Side-chain substitutions in a nanobody against CutA

The starting design was a 119-residue nanobody (VHH), modelled with all three CDR loops against the divalent-cation tolerance protein CutA from Oceaniferula. All structures and binding outcomes here were computed predictions, not measurements.

Target sequence: MTEAMIVLCGFPNEDEARHIGTHLVERQYAACVNLLPGVESIYRWQGKLCREREIMAVMKTTRAGFAALSRELVAMHSYDEPEVLALPVADGSPGYLQWLIDGVRG

Starting nanobody: QVQLAETGGGLVQPGGARTLSCAASESNIRKYTLGWYRQAPGKPRELVAEITSYGKTNYGDSLKGRFTISRDNAANTVNLQMNNLAPEDTALYYCNALRHITKGKEEYWGQGTQVTVSS

Backbone model:
Amino acid sequence: MTEAMIVLCGFPNEDEARHIGTHLVERQYAACVNLLPGVESIYRWQGKLCREREIMAVMKTTRAGFAALSRELVAMHSYDEPEVLALPVADGSPGYLQWLIDGVRG
Amino acid sequence: QVQLAETGGGLVQPGGARTLSCAASESNIRKYTLGWYRQAPGKPRELVAEITSYGKTNYGDSLKGRFTISRDNAANTVNLQMNNLAPEDTALYYCNALRHITKGKEEYWGQGTQVTVSS
């Protein structure tokens, strides 16, 4: 296991995803945020099958930085209970991992 | 639950201007997508304008920049500035608020305020 964490978060539109993603990188909550368009979310809501287009963000942070990232992300996100899921990074290329860790404050 | 109350409707002459205001009971509307819709007699309700939590606006196709939506999160209001009004703009105007819980949405409507354009 490395110090690195991947955070998955869905957004309702590209403008919000860019706004929040830019903020998180500028303030060093994340070293990098990838924005993946063309995502279709399929889910049940109030007894109905729903399909929505979303932007999926893949955020790169650290174990130590996750709590701060999560608080900031939830506070800024337009959903009441946004999708914020952390995945530990088992391994990675050493140079990339060092770059990631150096890019996250705290 | 949010309650929405529209004001600013009434009679206006062609070419005139009017600002509609909608007050929300929610103390923090920052996360909502807010909007204005209208319905003329015998027609379906149509989007006039909407504004997202981060300020992106979207307008109905036929409005040609005559209308401007804005939000004031501190005052818990959303406003619609309407310019160069014509008889075709006569309608009941509804305030709308949309909130996402997780991915699902909840939608709230005001009771509407009438705008009547006549000479």

Numbering is sequential along each chain and follows no antibody scheme. In CDR1, R30 and K31 hydrogen-bonded to the target backbone where a helix runs into a loop, at A75, H77 and Y79. In CDR2, Y54 lay against the target's helical residues E16, H19, I20 and M76, while K56 rested on target D15. CDR3 paired its backbone with target loop residues D80 and E81 and covered the strand aromatics Y43 and W45. Its R99, K103 and K105 formed salt bridges with target carboxylates.

1. H100->R/T102->I, both in CDR3, scored above the starting design and became the current lead. Arginine kept the histidine's packing against target Y79 and its backbone pairing with D80, and added a hydrogen bond to Y79. Isoleucine settled against target E81, which threonine had only grazed, and binder I101 gained contact with target D80. The longer hydrogen-bond donor, the larger nonpolar side chain or both may have helped.

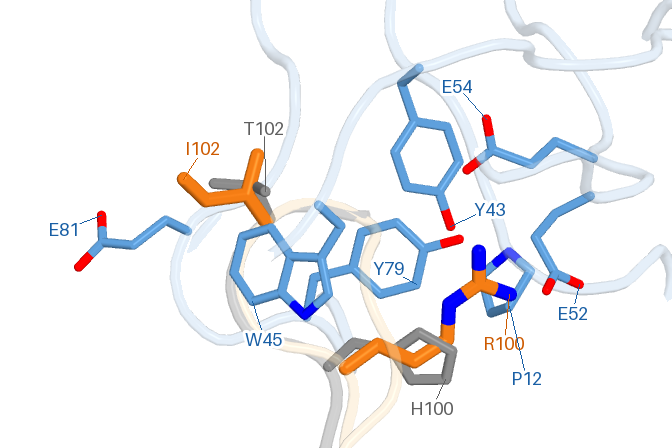
H100->R/T102->I near target W45, Y79 and E81, with old side chains in gray, new ones in orange and target residues in blue. Dashes in these pictures mark polar contacts in a single prediction; only those that persist from model to model count as bonds in the text.

2. K56->N/I102->R, in CDR2 and CDR3, was predicted to destabilize the complex severely and was dropped. In the current lead, these positions lay against target D15 and E81, respectively. The variant could not be placed reliably, so no contacts explained the loss, although an arginine beside a glutamate might have looked attractive.

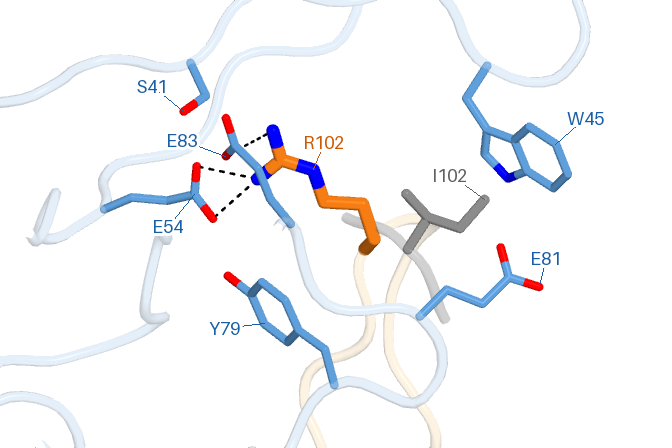
I102->R among target W45, Y79, E81 and E83.

3. With R99->E/G104->D in CDR3, predicted affinity fell sharply, and the lead stood. R99 had formed a salt bridge with target D80, and G104 had brushed target Y43 and W45. No dependable binding arrangement emerged. Adding two negative charges against an acidic surface plausibly caused repulsion, but neither substitution was tested alone.

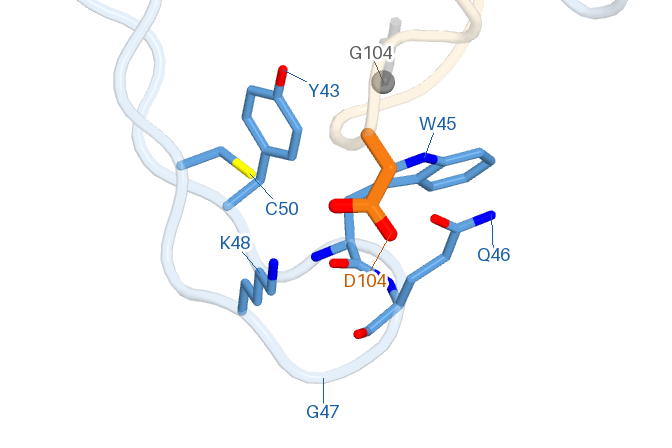
G104->D, overlaid on the earlier design's pose, near target Y43, W45 and Q46.

4. R30->K/R100->Y, in CDR1 and CDR3, scored far below the current lead and was discarded. R30 had hydrogen-bonded to the backbone of target A75, and R100 to target Y79. Each substitution removed a guanidinium group, a versatile hydrogen-bond donor, but the variant's placement was too uncertain to show which loss mattered.

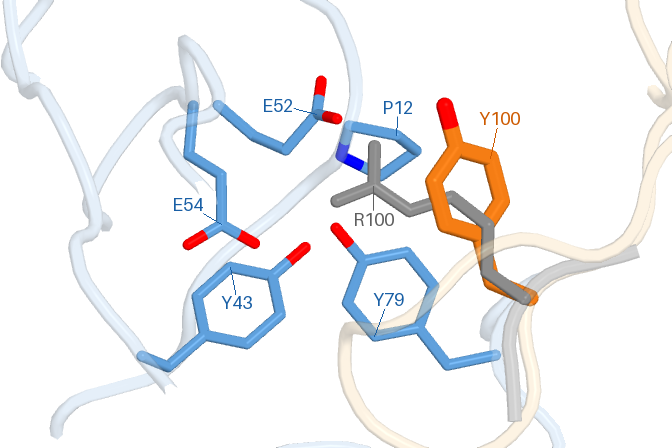
R100->Y beside target P12, E52 and Y79.

5. K31->R/K56->T, in CDR1 and CDR2, made the modelled interaction stronger and was carried forward. R31 still lay against target S78 and bonded to the backbone of H77, but exchanged the Y79 backbone for that of V74. Binder R30 also reached the target's H77 backbone. T56 added a hydrogen bond to target D15, where lysine had only rested. Better-placed donors in either loop could account for the gain.

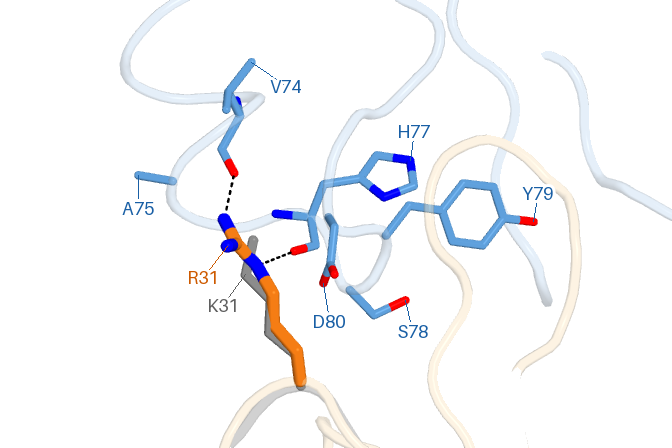
K31->R with target V74, H77, S78 and Y79.

6. Y32->L/G55->D, in CDR1 and CDR2, was predicted to stabilize the complex and joined the lead. Neither position touched the target consistently, before or after. Binder R30 actually lost hydrogen bonds to the backbone of target M76 and H77, and binder I101 lost its packing against target D80. The contacts did not explain this improvement.

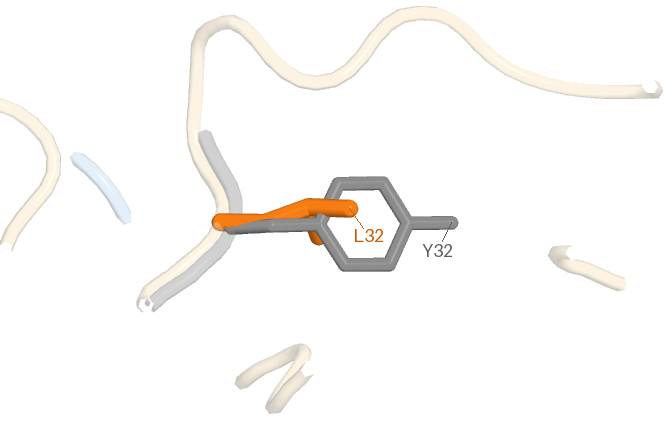
Y32->L, with no target residue close enough to be drawn.

7. T56->Q/R99->Y, in CDR2 and CDR3, was predicted to be very damaging and was not kept. Glutamine stayed against target D15 without threonine's hydrogen bond. Tyrosine gave up the salt bridge to target D80 and found no lasting contact. Either loss could have been responsible. New links from binder R31 to target D80 and binder E106 to target Q46 evidently did not compensate.

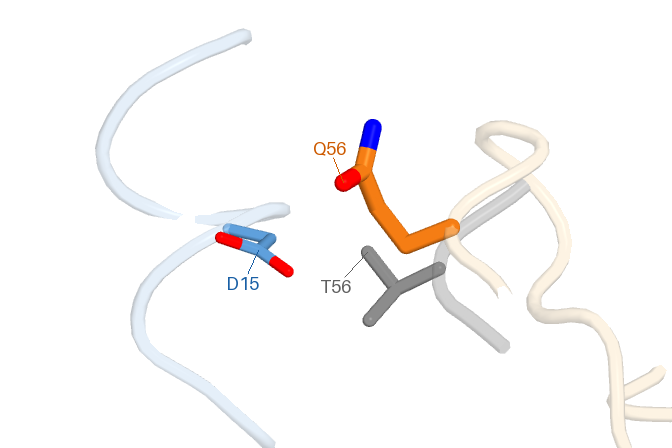
T56->Q next to target D15.

8. After R31->G/T56->E, in CDR1 and CDR2, the modelled interaction got much weaker, leaving the lead unchanged. The variant had no trustworthy position on the target. Glycine removed the side chain that had bonded to the backbone of target V74 and H77, while glutamate probably brought a like charge close to target D15.

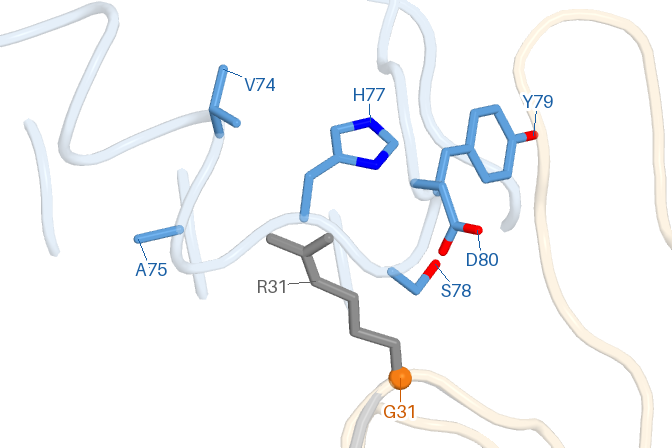
R31->G, overlaid on the earlier design's pose, by target V74, H77 and S78.

9. Y54->F/G104->A, in CDR2 and CDR3, scored about level with the current lead and was not adopted. Phenylalanine kept the ring against target E16, H19 and I20 but lost the hydrogen bond to the M76 backbone. A104 touched target W45 and made a backbone hydrogen bond to Y43. Nearby, binder K103 and K105 gained packing while I102 lost some. The tyrosine hydroxyl looked dispensable, though gains in CDR3 may have masked a cost.

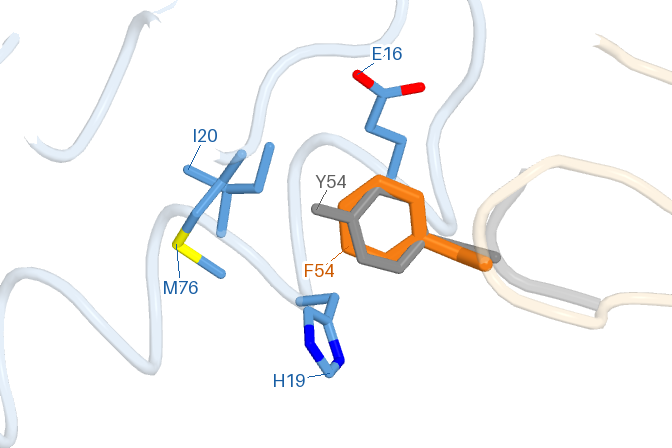
Y54->F with target E16, H19, I20 and M76.

10. R100->Y alone, in CDR3, lowered predicted affinity steeply, so arginine stayed. Tyrosine preserved the backbone pairing with target D80 and lay against P12 and Y79, but the hydrogen bond to Y79 disappeared. So did the salt bridge from binder K105 to target E52. Extra packing apparently could not replace these polar contacts, and this substitution may also have contributed to the result in step 4.

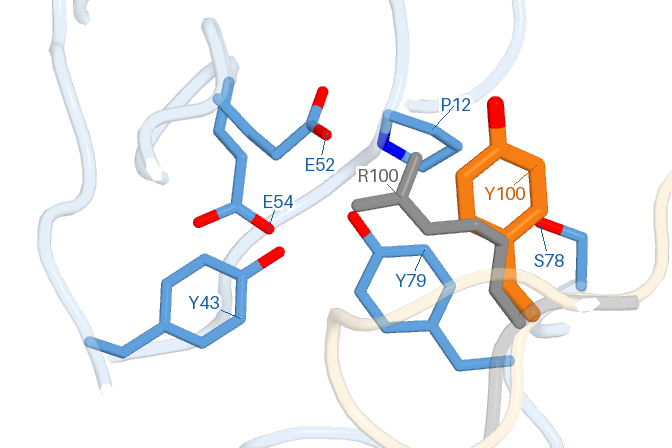
R100->Y among target P12, E52, S78 and Y79.

11. I102->F, in CDR3, was predicted to be advantageous and gave the new current lead. Both side chains lay against target W45 and E81, and with phenylalanine present, the backbone of binder K105 gained a hydrogen bond to W45. Since it came alone, this substitution earned the credit. A broad aromatic ring probably fitted the tryptophan better and helped seat the loop.

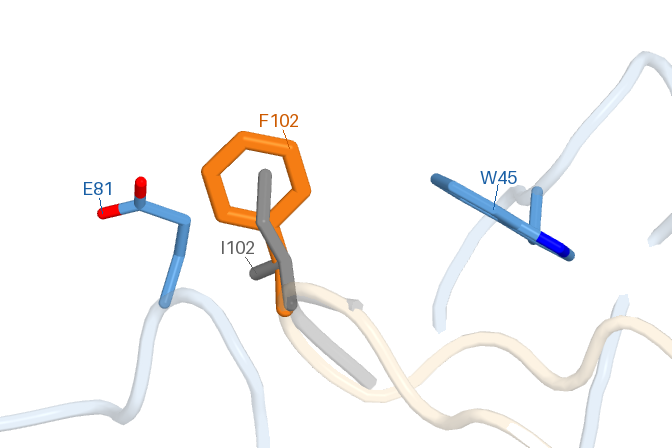
I102->F beside target W45 and E81.

12. Y54->L/E106->H, in CDR2 and CDR3, greatly weakened the modelled interaction and was set aside. Leucine reached target E16 and H19 but lost I20 and the bond to the M76 backbone. Histidine traded a hydrogen bond to target Q46 for contact with W45. Gains elsewhere, including a salt bridge from binder R100 to target E52, were not enough. Poorer coverage of the helical patch was a likely cause, though H106 may have contributed.

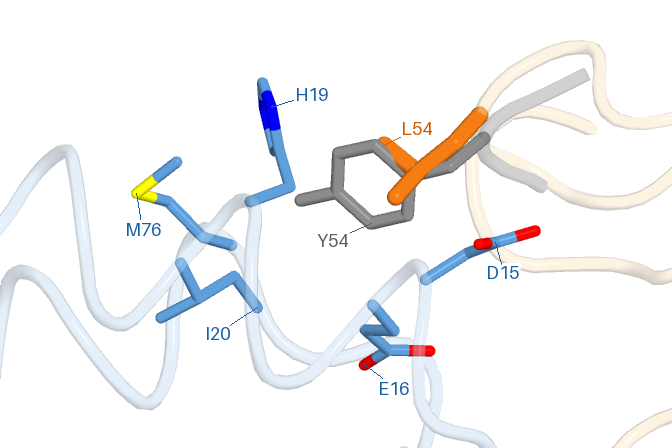
Y54->L near target E16, H19, I20 and M76.

13. Predicted affinity dropped heavily with R31->S/S53->R, in CDR1 and CDR2, and the lead was retained. No reliable complex was available to inspect. Serine was probably too short to reach the backbone of target V74 and H77 as R31 had. Arginine may also have crowded a spot where binder S53 had only skimmed target E16 and S78.

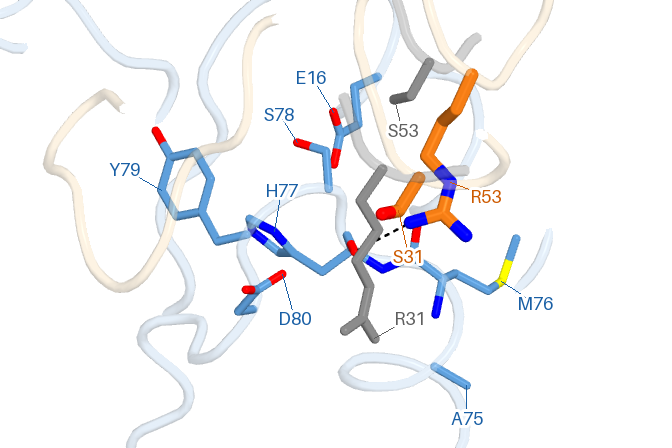
R31->S/S53->R with target E16, H77 and S78.

14. R100->L/I101->L, in CDR3, scored far below the current lead and went no further. The original residues had paired their backbone with target D80 and E81 while their side chains met Y79 and W45. The variant's binding geometry remained unresolved. Losing a side-chain donor at 100 could have hurt, as could reshaping the side chain at 101.

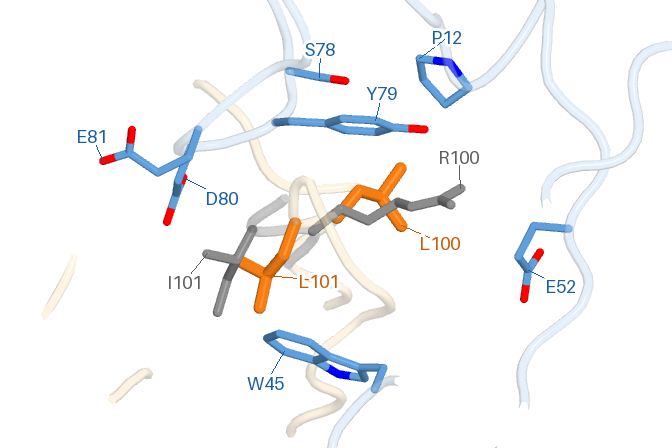
R100->L/I101->L, overlaid on the earlier design's pose, near target W45, Y79, D80 and E81.

15. I101->R, in CDR3, was predicted to be tolerated, with no clear gain, so isoleucine remained. Arginine maintained the backbone pairing with target D80 and E81 and the contact with W45, and added a salt bridge to D80. Binder R100 also gained one to target E52. Position 101 seemed to work mainly through its backbone and its packing against the tryptophan, with extra charge pairs adding little.

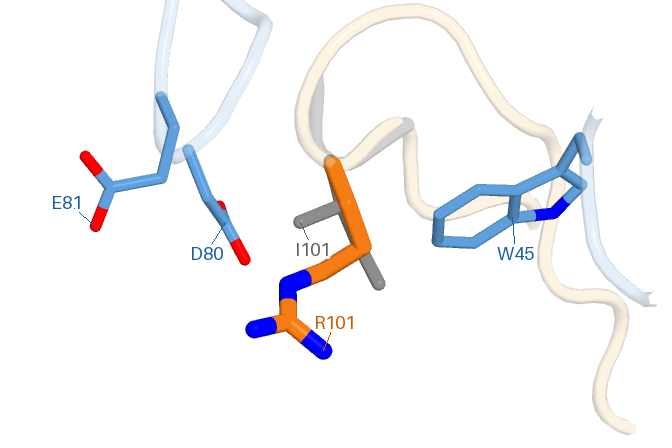
I101->R beside target W45, D80 and E81.

16. Y54->A, in CDR2, was predicted to destabilize the complex strongly and was rejected. Alanine made no persistent contact, losing target E16, H19 and I20 along with the hydrogen bond to the M76 backbone. Together with steps 9 and 12, this suggested that the helical patch needed the size and flat face of an aromatic ring.

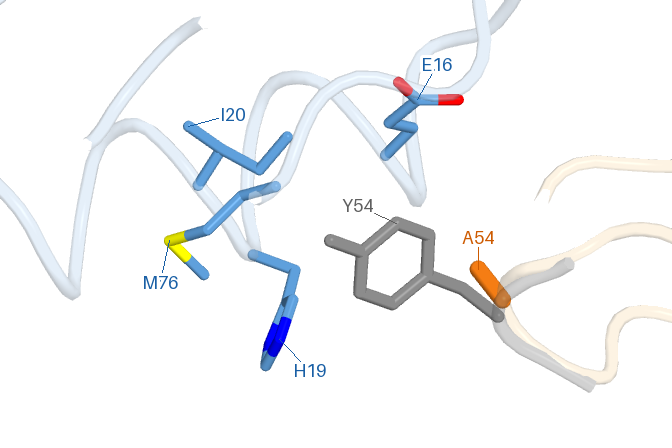
Y54->A with target E16, H19, I20 and M76.

17. With R30->F/R100->L, in CDR1 and CDR3, the modelled interaction got far weaker, and the lead held. Phenylalanine rested on target M76 instead of bonding to the A75 backbone. Leucine kept the backbone pairing with target D80 and touched P12 and Y79 but, like tyrosine in step 10, made no hydrogen bond to Y79. Both positions exchanged a polar contact for nonpolar packing, apparently a poor trade for at least one.

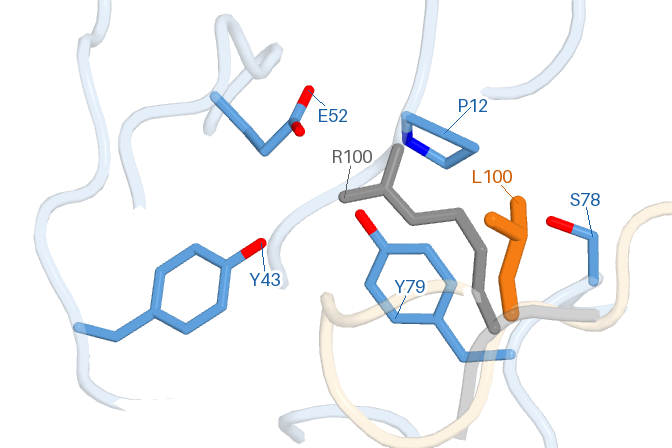
R100->L among target P12, S78 and Y79.

The best design overall was the lead from step 11, which scored far above the start and had a confidently predicted interface. Relative to the starting nanobody, it carried K31->R/Y32->L/G55->D/K56->T/H100->R/T102->F.

Final nanobody: QVQLAETGGGLVQPGGARTLSCAASESNIRRLTLGWYRQAPGKPRELVAEITSYDTTNYGDSLKGRFTISRDNAANTVNLQMNNLAPEDTALYYCNALRRIFKGKEEYWGQGTQVTVSS

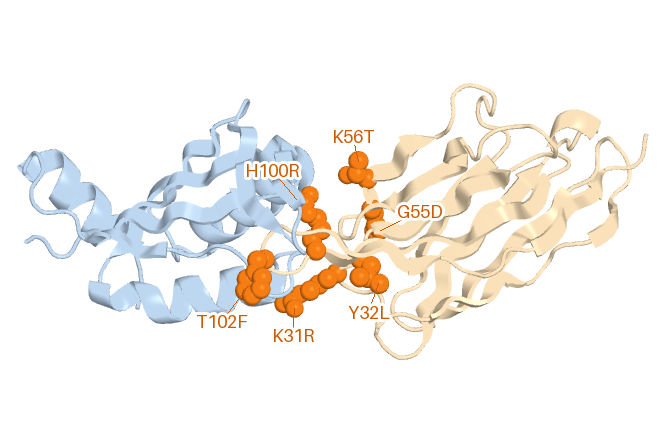
The whole final complex, with the target in pale blue, the binder in pale orange and side chains that differ from the start as orange spheres.

Against this target, the predictions favored a basic CDR3 whose backbone at positions 100 and 101 paired with target D80 and E81. Arginine did best at binder position 100, where it hydrogen-bonded to target Y79. Position 101 accepted isoleucine or arginine, and 102 preferred phenylalanine against target W45. Binder R99, K103 and K105 supplied salt bridges to target D80, E54, E83 and E52, although the two lysines were never varied.

Outside CDR3, the predictions favored an aromatic ring at binder position 54 over the helical patch. Arginines at 30 and 31 suited the exposed target backbone, and threonine at 56 suited target D15, though that evidence came only from paired substitutions. Binder L32 and D55 helped as a pair for no visible reason. The clearest things to avoid were cutting position 54 down to alanine and putting tyrosine at 100. Pairs that shortened residue 31 or put acidic side chains at 56, 99 or 104 were also predicted to be very damaging.